Researcher: The target is the putative acyl carrier protein, mitochondrial, from Ascomycota, possibly one domain of it.
Target sequence: MLSRFSSQLRFISAVRPVIPKFQPLRFYSVARPDAEKRILKVVSSFDKIQDPKKVTPTSTFANDLGLDSLDAVEVVMAIEEEFSIQIPDKDADEITSVGDAISYITKNPEAK
Starting binder, a minibinder: MDEFEEKLVRRLRRFARAAGISPDAEIVEEGLREYEELAEYMSEEDAMRFLVKRMKERLRELKAKRAAQ

The predicted pose of the binder on its target:
């Protein structure tokens, strides 16, 4: 028998304070240049985009890009997948442009 | 319900809402049934893609029909 029970002493010494789950919270989830680049790629790759050159950081889905309401749903959901989030319907309704999407993503702490 | 089906239902509800149709309408239940049939003989990804395309076409037709009334 290990009389010193070194394992037990090390076990006691190995009992650490539970580290609070304060993993560093990102002060902002995605930097704006990164969000912009990724959103432009997602939108310009969308099948219904007639002219990818019209996809700019300020382009509106309807007026500038010619997307109807159903296509806009697809674009927003593609953005959700790109950043691994689910956008509430109320917020998704307000995303009507590339700029709106960039702003939402940069403010969302869950976006990755 | 599995992850693909949850994504499909969420997508169909948004489509119905965007088309001005109740999200708890028969069209959402019909879409899920059709997805399950397609998924029997193609990948879940392919079944999702085909169903979404078909449902958007169907909803565009319904929206246009209502606008003509």

Modeller: Everything discussed here, structures and outcomes alike, is computed; none of these binders has been made or tested, so any effect on binding is a prediction.

Researcher: Trial 1 makes three edits to the starting binder: Lys7Asn and Arg14His on helix 1, and Arg60Tyr on helix 3. How does it fare?

Modeller: It is far inferior by the score, so the starting binder remains the running best. There, binder Arg14 lies against target Val73 and Met77, forms salt bridges with Glu80 and Asp89, and hydrogen-bonds to the backbone of Ile87. Binder Arg60 bridges target Asp68 and Asp71, while Lys7 only grazes Glu81. With the edits, no reliable docked arrangement emerges. A likely factor is the loss of positive charge facing an acidic surface, though the three edits can't be separated.

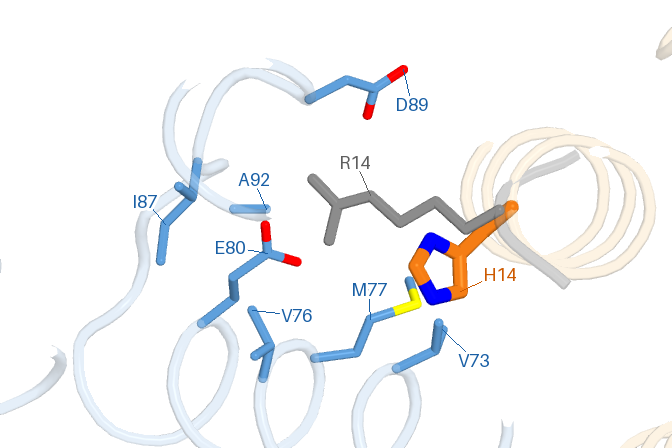
Arg14His, old side chain gray and new one orange, laid onto the earlier design's pose, with target residues including Val73, Met77, Glu80 and Asp89 in blue. Only one of the repeated predictions is pictured each time, with dashes for its possible hydrogen bonds; the text follows the consensus of the predictions, so the two can differ.

Researcher: Trial 2 combines Asp2Ser in the loop before helix 1, Phe4Met on helix 1 and Glu26Pro near the start of helix 2.

Modeller: This one is superior by the score, and all three edits carry forward. None of the three positions holds a lasting contact with the target, before or after. The one recorded gain is elsewhere: binder Lys56 adds a salt bridge with target Glu74. Proline is usually tolerated in a helix's first turn, which may help Pro26 fit, but the contacts don't show which edit matters.

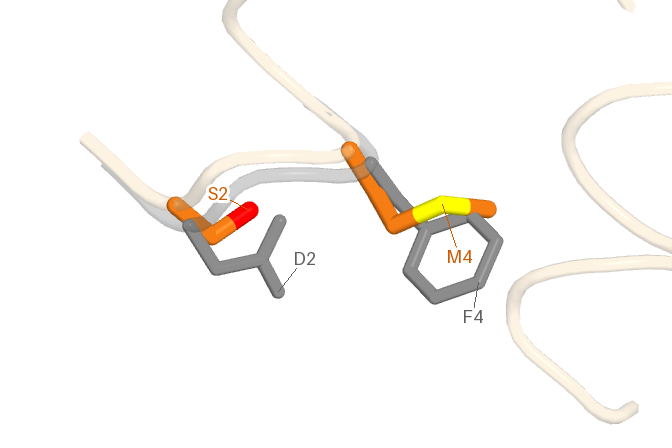
Asp2Ser and Phe4Met, with no target residue close enough to be drawn.

Researcher: Trial 3 adds Glu36Arg on helix 2, and Glu44Pro, Val52Thr and Lys65Arg on helix 3.

Modeller: The set is superior by the score and becomes the running best. Only position 52 meets the target: Val52 merely grazed Glu74, whereas Thr52 rests against it. Threonine's polar group may suit a charged neighbour better than valine does. Away from the edits, binder Lys7 gains a salt bridge with target Glu81, and the backbone of Ala18 gives up its hydrogen bond to Ser69. Credit can't be divided among the four.

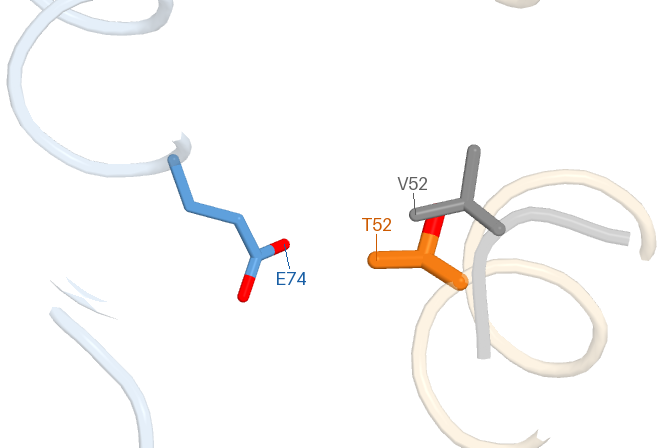
Val52Thr beside target Glu74.

Researcher: Trial 4 tries Arg14Met on helix 1, Asp24Thr in the following loop and Ile27Leu on helix 2.

Modeller: It is far inferior by the score, and none of it is kept. Met14 still lies against target Val73 and Met77, but, being uncharged, it can't replace arginine's salt bridges with Glu80 and Asp89; the hydrogen bond to Ile87's backbone goes too. Binder Arg10 picks up a bond to that same backbone, and Ala18's backbone regains Ser69. Lys7 loses Glu81 and Thr52 loses Glu74. Positions 24 and 27 don't touch the target, so their share is unknown.

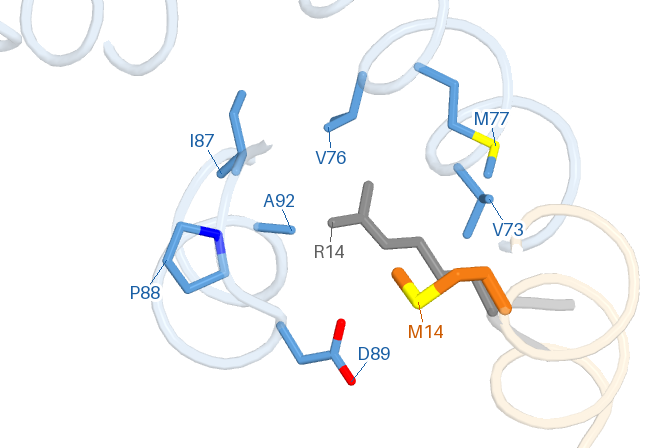
Arg14Met near target Val73, Met77, Ile87 and Asp89.

Researcher: Trial 5 has Ala18Asn at the far end of helix 1, with Leu59Ala and Arg60Glu on helix 3.

Modeller: Far inferior by the score; the running best stands. In it, Ala18 sits against target Ser69, Leu59 covers Leu70, and Arg60 bridges Asp68 and Asp71. The edited binder has no dependable placement on the target. Reversing the charge at 60 would set glutamate against those two aspartates, a plausible source of trouble, but Ala59 also gives up greasy surface and the trial doesn't isolate either.

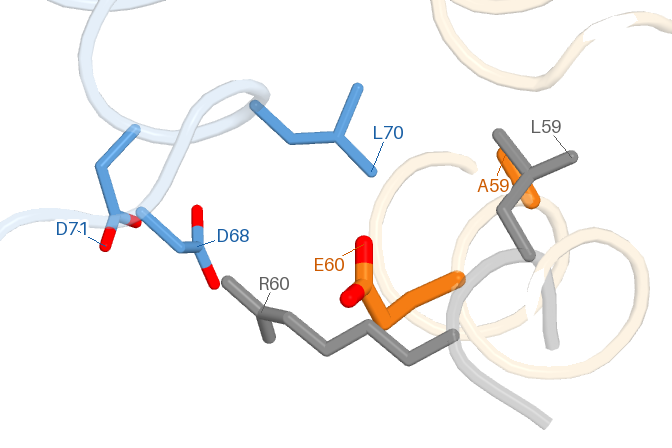
Leu59Ala and Arg60Glu near target Asp68, Leu70 and Asp71.

Researcher: Trial 6 places Arg10Thr and Arg17Lys on helix 1 and Arg60Ile on helix 3.

Modeller: The result is far inferior by the score, and the edits are dropped. Arg10 had bridged target Glu80 and lain against Met77 and Gln86; Thr10 does little more than brush Asp89. Lys17 keeps arginine's salt bridge with Asp93. Ile60 only skims Leu70, with both aspartate bridges gone. Two positive charges are lost from an interface facing many acids, which probably hurts. Phe15 also trades Leu70 for Met77, and Lys7 loses Glu81.

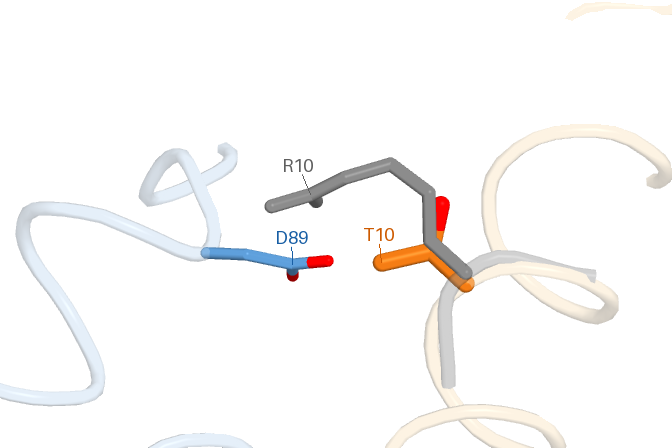
Arg10Thr near target Asp89, with the old binder laid onto the new pose.

Researcher: Trial 7 joins Arg14Met and Phe15Leu, neighbours on helix 1, with Arg60Glu on helix 3.

Modeller: By the score it is far inferior, so nothing changes in the running best. Met14 touches target Val73 and Asp89 but has no salt bridge. Leu15 keeps Leu70 and Val73, exchanging Glu74 for Met77. Glu60 finds a salt bridge with target Lys48 and lies against Leu70, yet now sits near Asp71, where like charges should repel. Lys7's bridge to Glu81 disappears as well. The blame can't be assigned to one edit.

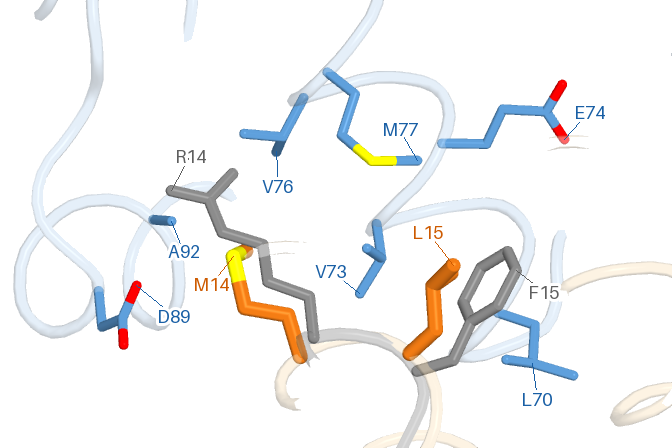
Arg14Met and Phe15Leu near target residues including Leu70, Val73, Glu74, Met77 and Asp89.

Researcher: Trial 8 changes four helix 1 positions: Lys7Arg, Arg11Tyr, Arg14Glu and Phe15Asn.

Modeller: Far inferior by the score, and the edits go no further. Before them, Lys7 bridges target Glu81, Arg11 bridges Glu74 and lies on Met77, Arg14 reaches Glu80 and Asp89, and Phe15 covers Leu70, Val73 and Glu74. Afterwards the model can't place the binder with any certainty. Glu14 would bring negative charge to an acidic patch, and Asn15 is a polar stand-in for an aromatic ring; either could contribute.

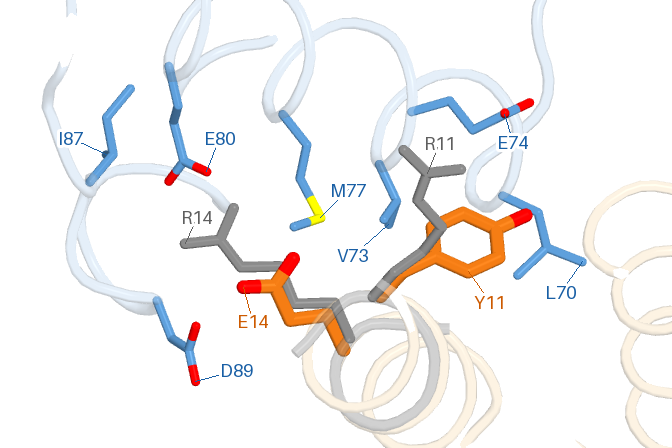
Arg11Tyr and Arg14Glu, laid onto the earlier design's pose, near target residues including Glu74, Met77, Glu80 and Asp89.

Researcher: Trial 9 has Phe15Leu and Ala19Asp on helix 1, and Lys56Arg and Arg60Glu on helix 3.

Modeller: It is far inferior by the score and is set aside. Leu15 retains target Leu70 and Val73 but not Glu74. Asp19 grazes Leu70, where Ala19 had no lasting contact. Arg56 bridges Asp68 and Asp71, near the positive Lys48, but loses Lys56's bridge to Glu74. Glu60 lies on Leu70 close to Asp68, an expected repulsion in place of two salt bridges. Arg56 seems to take over part of the old Arg60 role, without rescuing the set.

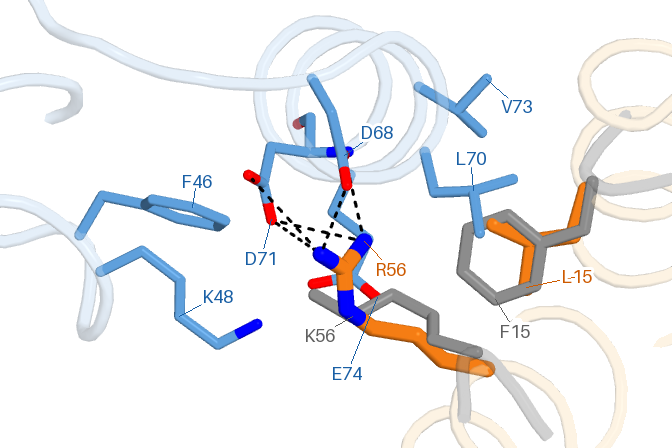
Phe15Leu and Lys56Arg near target residues including Lys48, Asp68, Leu70, Asp71 and Glu74.

Researcher: Trial 10 tests Phe15Trp and Ala18Val on helix 1 with Arg60Lys on helix 3.

Modeller: This is inferior by the score, plainly rather than by a large margin, and the running best holds. Trp15 keeps all of phenylalanine's contacts, with target Leu70, Val73 and Glu74, and adds a hydrogen bond to Leu70's backbone. Val18 touches Val73 as well as Ser69. Lys60 still lies on Leu70 but makes neither of arginine's aspartate bridges, a possible cost. Arg14 also leaves Met77, and Thr52 leaves Glu74. Local gains at 15 and 18 don't lift the whole.

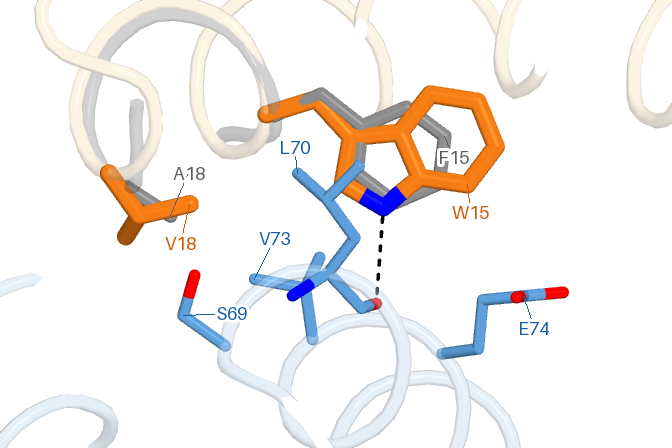
Phe15Trp and Ala18Val near target Ser69, Leu70, Val73 and Glu74.

Researcher: Trial 11 brings Phe15Leu and Arg17Ile on helix 1 together with Thr52Glu on helix 3.

Modeller: Far inferior by the score; the running best is unchanged. Leu15 touches target Leu70, Val73 and Met77. Ile17 has no lasting contact, so Arg17's bridge to Asp93 is gone. Glu52 ends up near Glu81, where two negative charges should repel. Arg11 gains a bridge to Glu80 and Arg10 a hydrogen bond to Gln86, but Arg14 slips off both Val73 and Met77 towards Asp89.

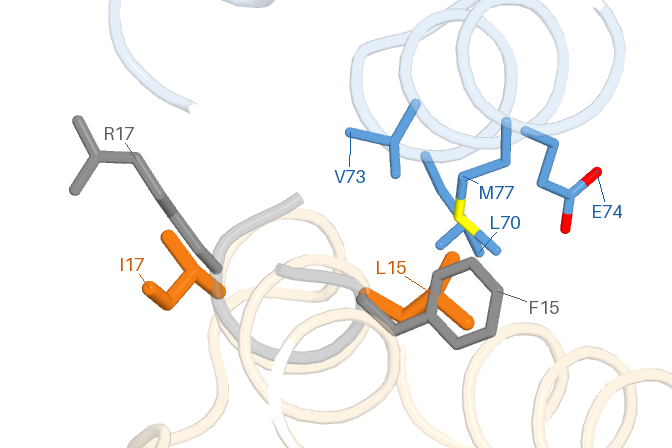
Phe15Leu and Arg17Ile near target Leu70, Val73, Glu74 and Met77, with the old binder laid onto the new pose.

Researcher: Trial 12 keeps to helix 1: Arg10Asn, Arg14Gln and Phe15Tyr.

Modeller: The trio is far inferior by the score and isn't adopted. Arg10 had bridged target Glu80, Arg14 had bridged Glu80 and Asp89, and Phe15 had covered Leu70, Val73 and Glu74. The new binder's position can't be modelled with confidence. Asn10 and Gln14 are polar but uncharged, so neither can form those salt bridges, which may weaken the predicted hold. Tyr15's own effect stays hidden.

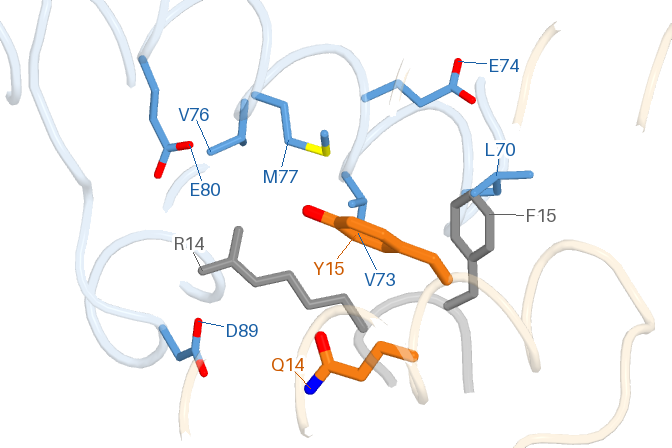
Arg14Gln and Phe15Tyr near target residues including Leu70, Val73, Met77, Glu80 and Asp89.

Researcher: Trial 13 has Arg14Met and Phe15Leu on helix 1, Ile27Leu on helix 2 and Glu45Tyr on helix 3.

Modeller: It comes out far inferior by the score, leaving the running best in place. Met14 touches only target Val73, and Leu15 only Leu70 and Val73, so both cover less than before; that shrinkage may matter. Tyr45 just reaches Glu81, and position 27 stays out of contact. Arg10 now bridges Asp89 and bonds to Ile87's backbone, but it leaves Met77, and Lys7 loses Glu81.

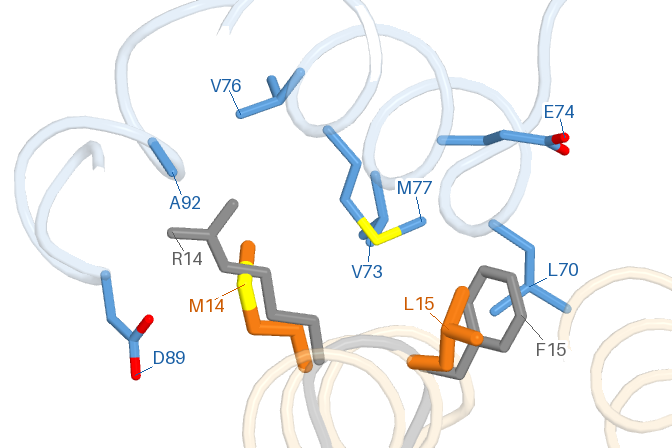
Arg14Met and Phe15Leu near target residues including Leu70, Val73, Glu74, Met77 and Asp89.

Researcher: Trial 14 introduces Arg11Pro, Phe15Glu and Arg17Leu, all on helix 1.

Modeller: Far inferior by the score, with no edit retained. The running best has Arg11 bridging target Glu74, Phe15 over Leu70, Val73 and Glu74, and Arg17 bridging Asp93. After the edits, the predicted docking is too uncertain to read contacts from. Proline in the middle of a helix tends to disrupt it, a likely problem here, while Glu15 and Leu17 also remove useful chemistry.

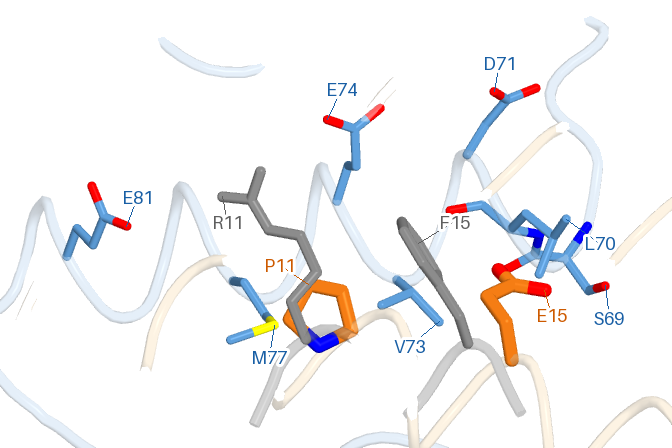
Arg11Pro and Phe15Glu, laid onto the earlier design's pose, near target residues including Leu70, Asp71, Val73, Glu74 and Met77.

Researcher: Trial 15 pairs Lys7Thr and Phe15Val on helix 1 with Arg60Phe on helix 3.

Modeller: By the score it is far inferior, and the running best survives. The binder shifts on the target. Thr7 hydrogen-bonds to target Gln86 instead of bridging Glu81. The smaller Val15 touches Met77 alone, and Phe60 makes no lasting contact where Arg60 held two aspartates. Arg11 gains a bridge to Glu80, but Arg10 and Arg14 both leave Met77. Reduced greasy cover at 15 is one plausible contributor.

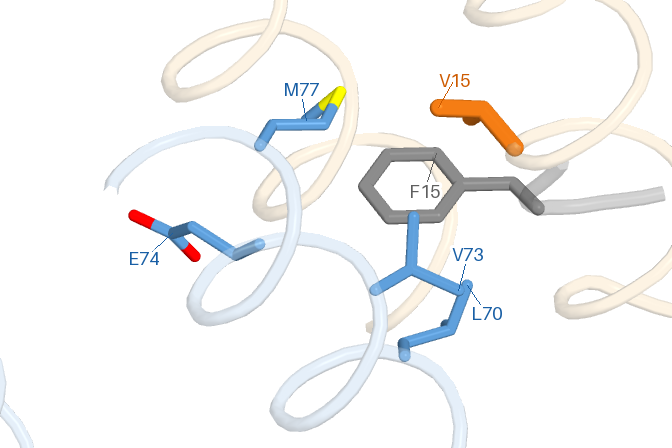
Phe15Val near target Leu70, Val73, Glu74 and Met77.

Researcher: Trial 16 includes Arg14Met on helix 1, Glu40Gln on helix 2, and Met48Leu and Arg49Lys on helix 3.

Modeller: The combination is far inferior by the score and is not carried on. Positions 40, 48 and 49 don't meet the target in either version. Met14 holds target Val73 and Met77 without arginine's salt bridges. Phe15 gains Met77, Arg10 bonds to Ile87's backbone and Ala18's backbone to Ser69, while Thr52 drops Glu74. The lost charge may count, but these contacts don't account for so large a fall.

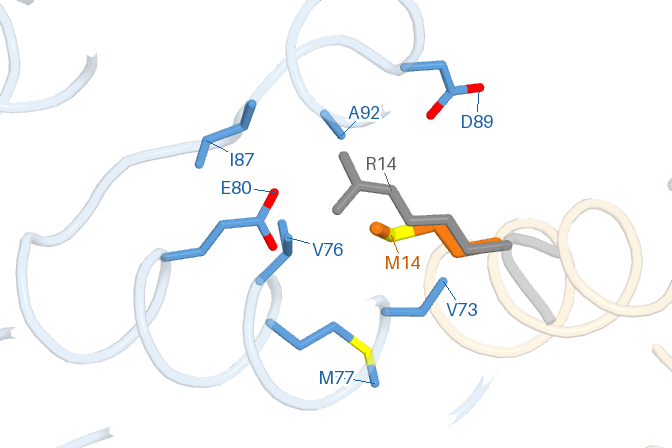
Arg14Met near target residues including Val73, Met77, Glu80, Ile87 and Asp89.

Researcher: Trial 17 puts Arg14Met on helix 1 alongside Arg49Lys, Met55Gln and Arg65Ala on helix 3.

Modeller: Again the variant is far inferior by the score, and the running best stays. Met14 keeps target Val73 and Met77 but not the bridges to Glu80 and Asp89. The helix 3 edits lie away from the target. Arg10 and the backbone of Ala18 make the same new hydrogen bonds as in trial 16, and Thr52 loses Glu74. The contacts leave the size of the drop unexplained.

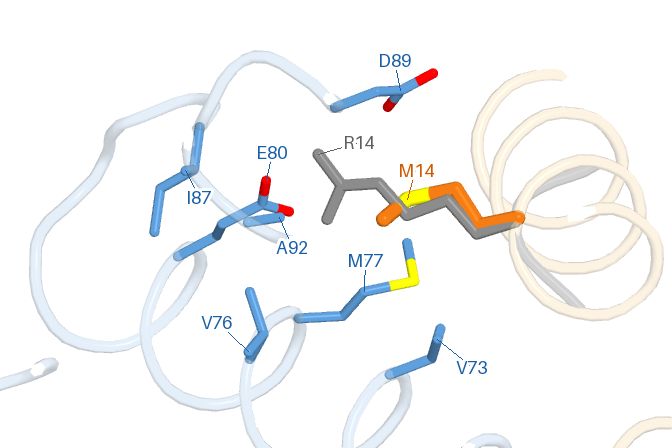
Arg14Met near target residues including Val73, Met77, Glu80, Ile87 and Asp89.

Researcher: Trial 18 sets Arg14Met beside Leu12Ile on helix 1 and Leu51Met on helix 3.

Modeller: It is superior by the score, and all three edits join the running best. Met14 once more lies on target Val73 and Met77, giving up arginine's salt bridges. Arg10 bonds to Ile87's backbone, Phe15 adds Met77, and Ala18's backbone bonds to Ser69; Thr52 loses Glu74. Trial 16 shows these same gains with the opposite outcome, so they can't be the explanation. Ile12 and Met51 don't touch the target; they may alter how the binder's own helices fit together, but that is only an inference.

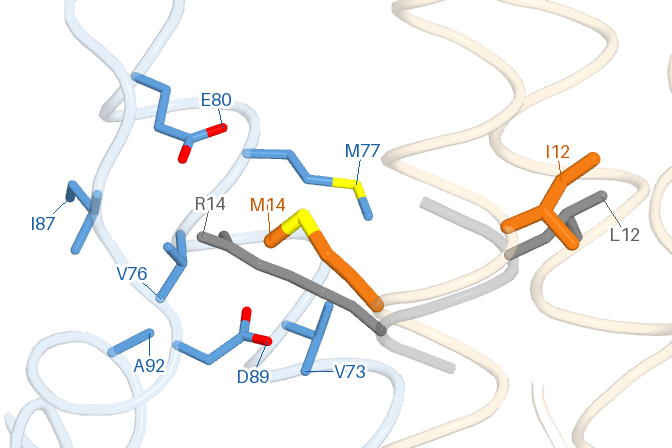
Leu12Ile and Arg14Met near target residues including Val73, Met77, Ile87 and Asp89.

Researcher: Which design is best overall, and how does it compare with the start?

Modeller: The trial 18 design is the best overall, and far superior to the starting binder by the score. Its predicted pose is a confident one.
Final binder: MSEMEEKLVRRIRMFARAAGISPDAPIVEEGLREYRELAEYMSPEDAMRFMTKRMKERLRELKARRAAQ

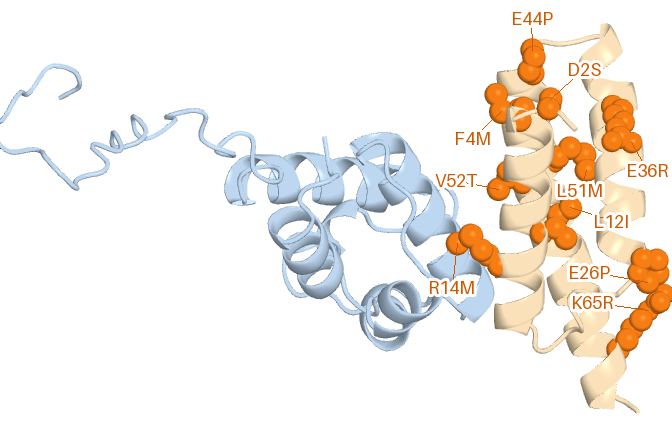
The whole final complex, target pale blue and binder pale orange, with the side chains that differ from the start as orange spheres.

Researcher: What, then, does this target want from a binder?

Modeller: The predictions favor a greasy centre ringed by positive charge. At the centre, binder Phe15 covers target Leu70, Val73 and Met77, with Met14 beside it. Every replacement tried at 15, whether smaller, polar, acidic or another aromatic, belongs to an inferior trial, though never alone. Keeping phenylalanine is the favored choice.

Around it, long basic side chains suit the target's acids. In the final model, Lys7 and Arg11 bridge Glu81, Arg10 bridges Glu80, Arg17 bridges Asp89 and Asp93, Lys53 bridges Asp47 and Glu74, Lys56 bridges Asp71 and Glu74, and Arg60 bridges Asp68 and Asp71. Arginine looks preferable at 60: tyrosine, glutamate, isoleucine, lysine and phenylalanine all appear in inferior trials, with other edits present each time. At 17, lysine can keep the bridge to Asp93, but its own effect isn't isolated.

Position 14 calls for caution. Methionine is in five far inferior trials and one superior one, so its value seems to depend on its company, here Ile12 and Met51. Histidine, glutamate and glutamine there have only inferior trials behind them.

The predictions advise against acidic side chains facing the target's acids, as at 52 and 60, and against proline in the middle of helix 1. Small residue 18 can stay alanine, whose backbone reaches Ser69. Finally, positions away from the target deserve attention too: the edits in trial 2 make no lasting contact with it, yet together they improve the predicted result.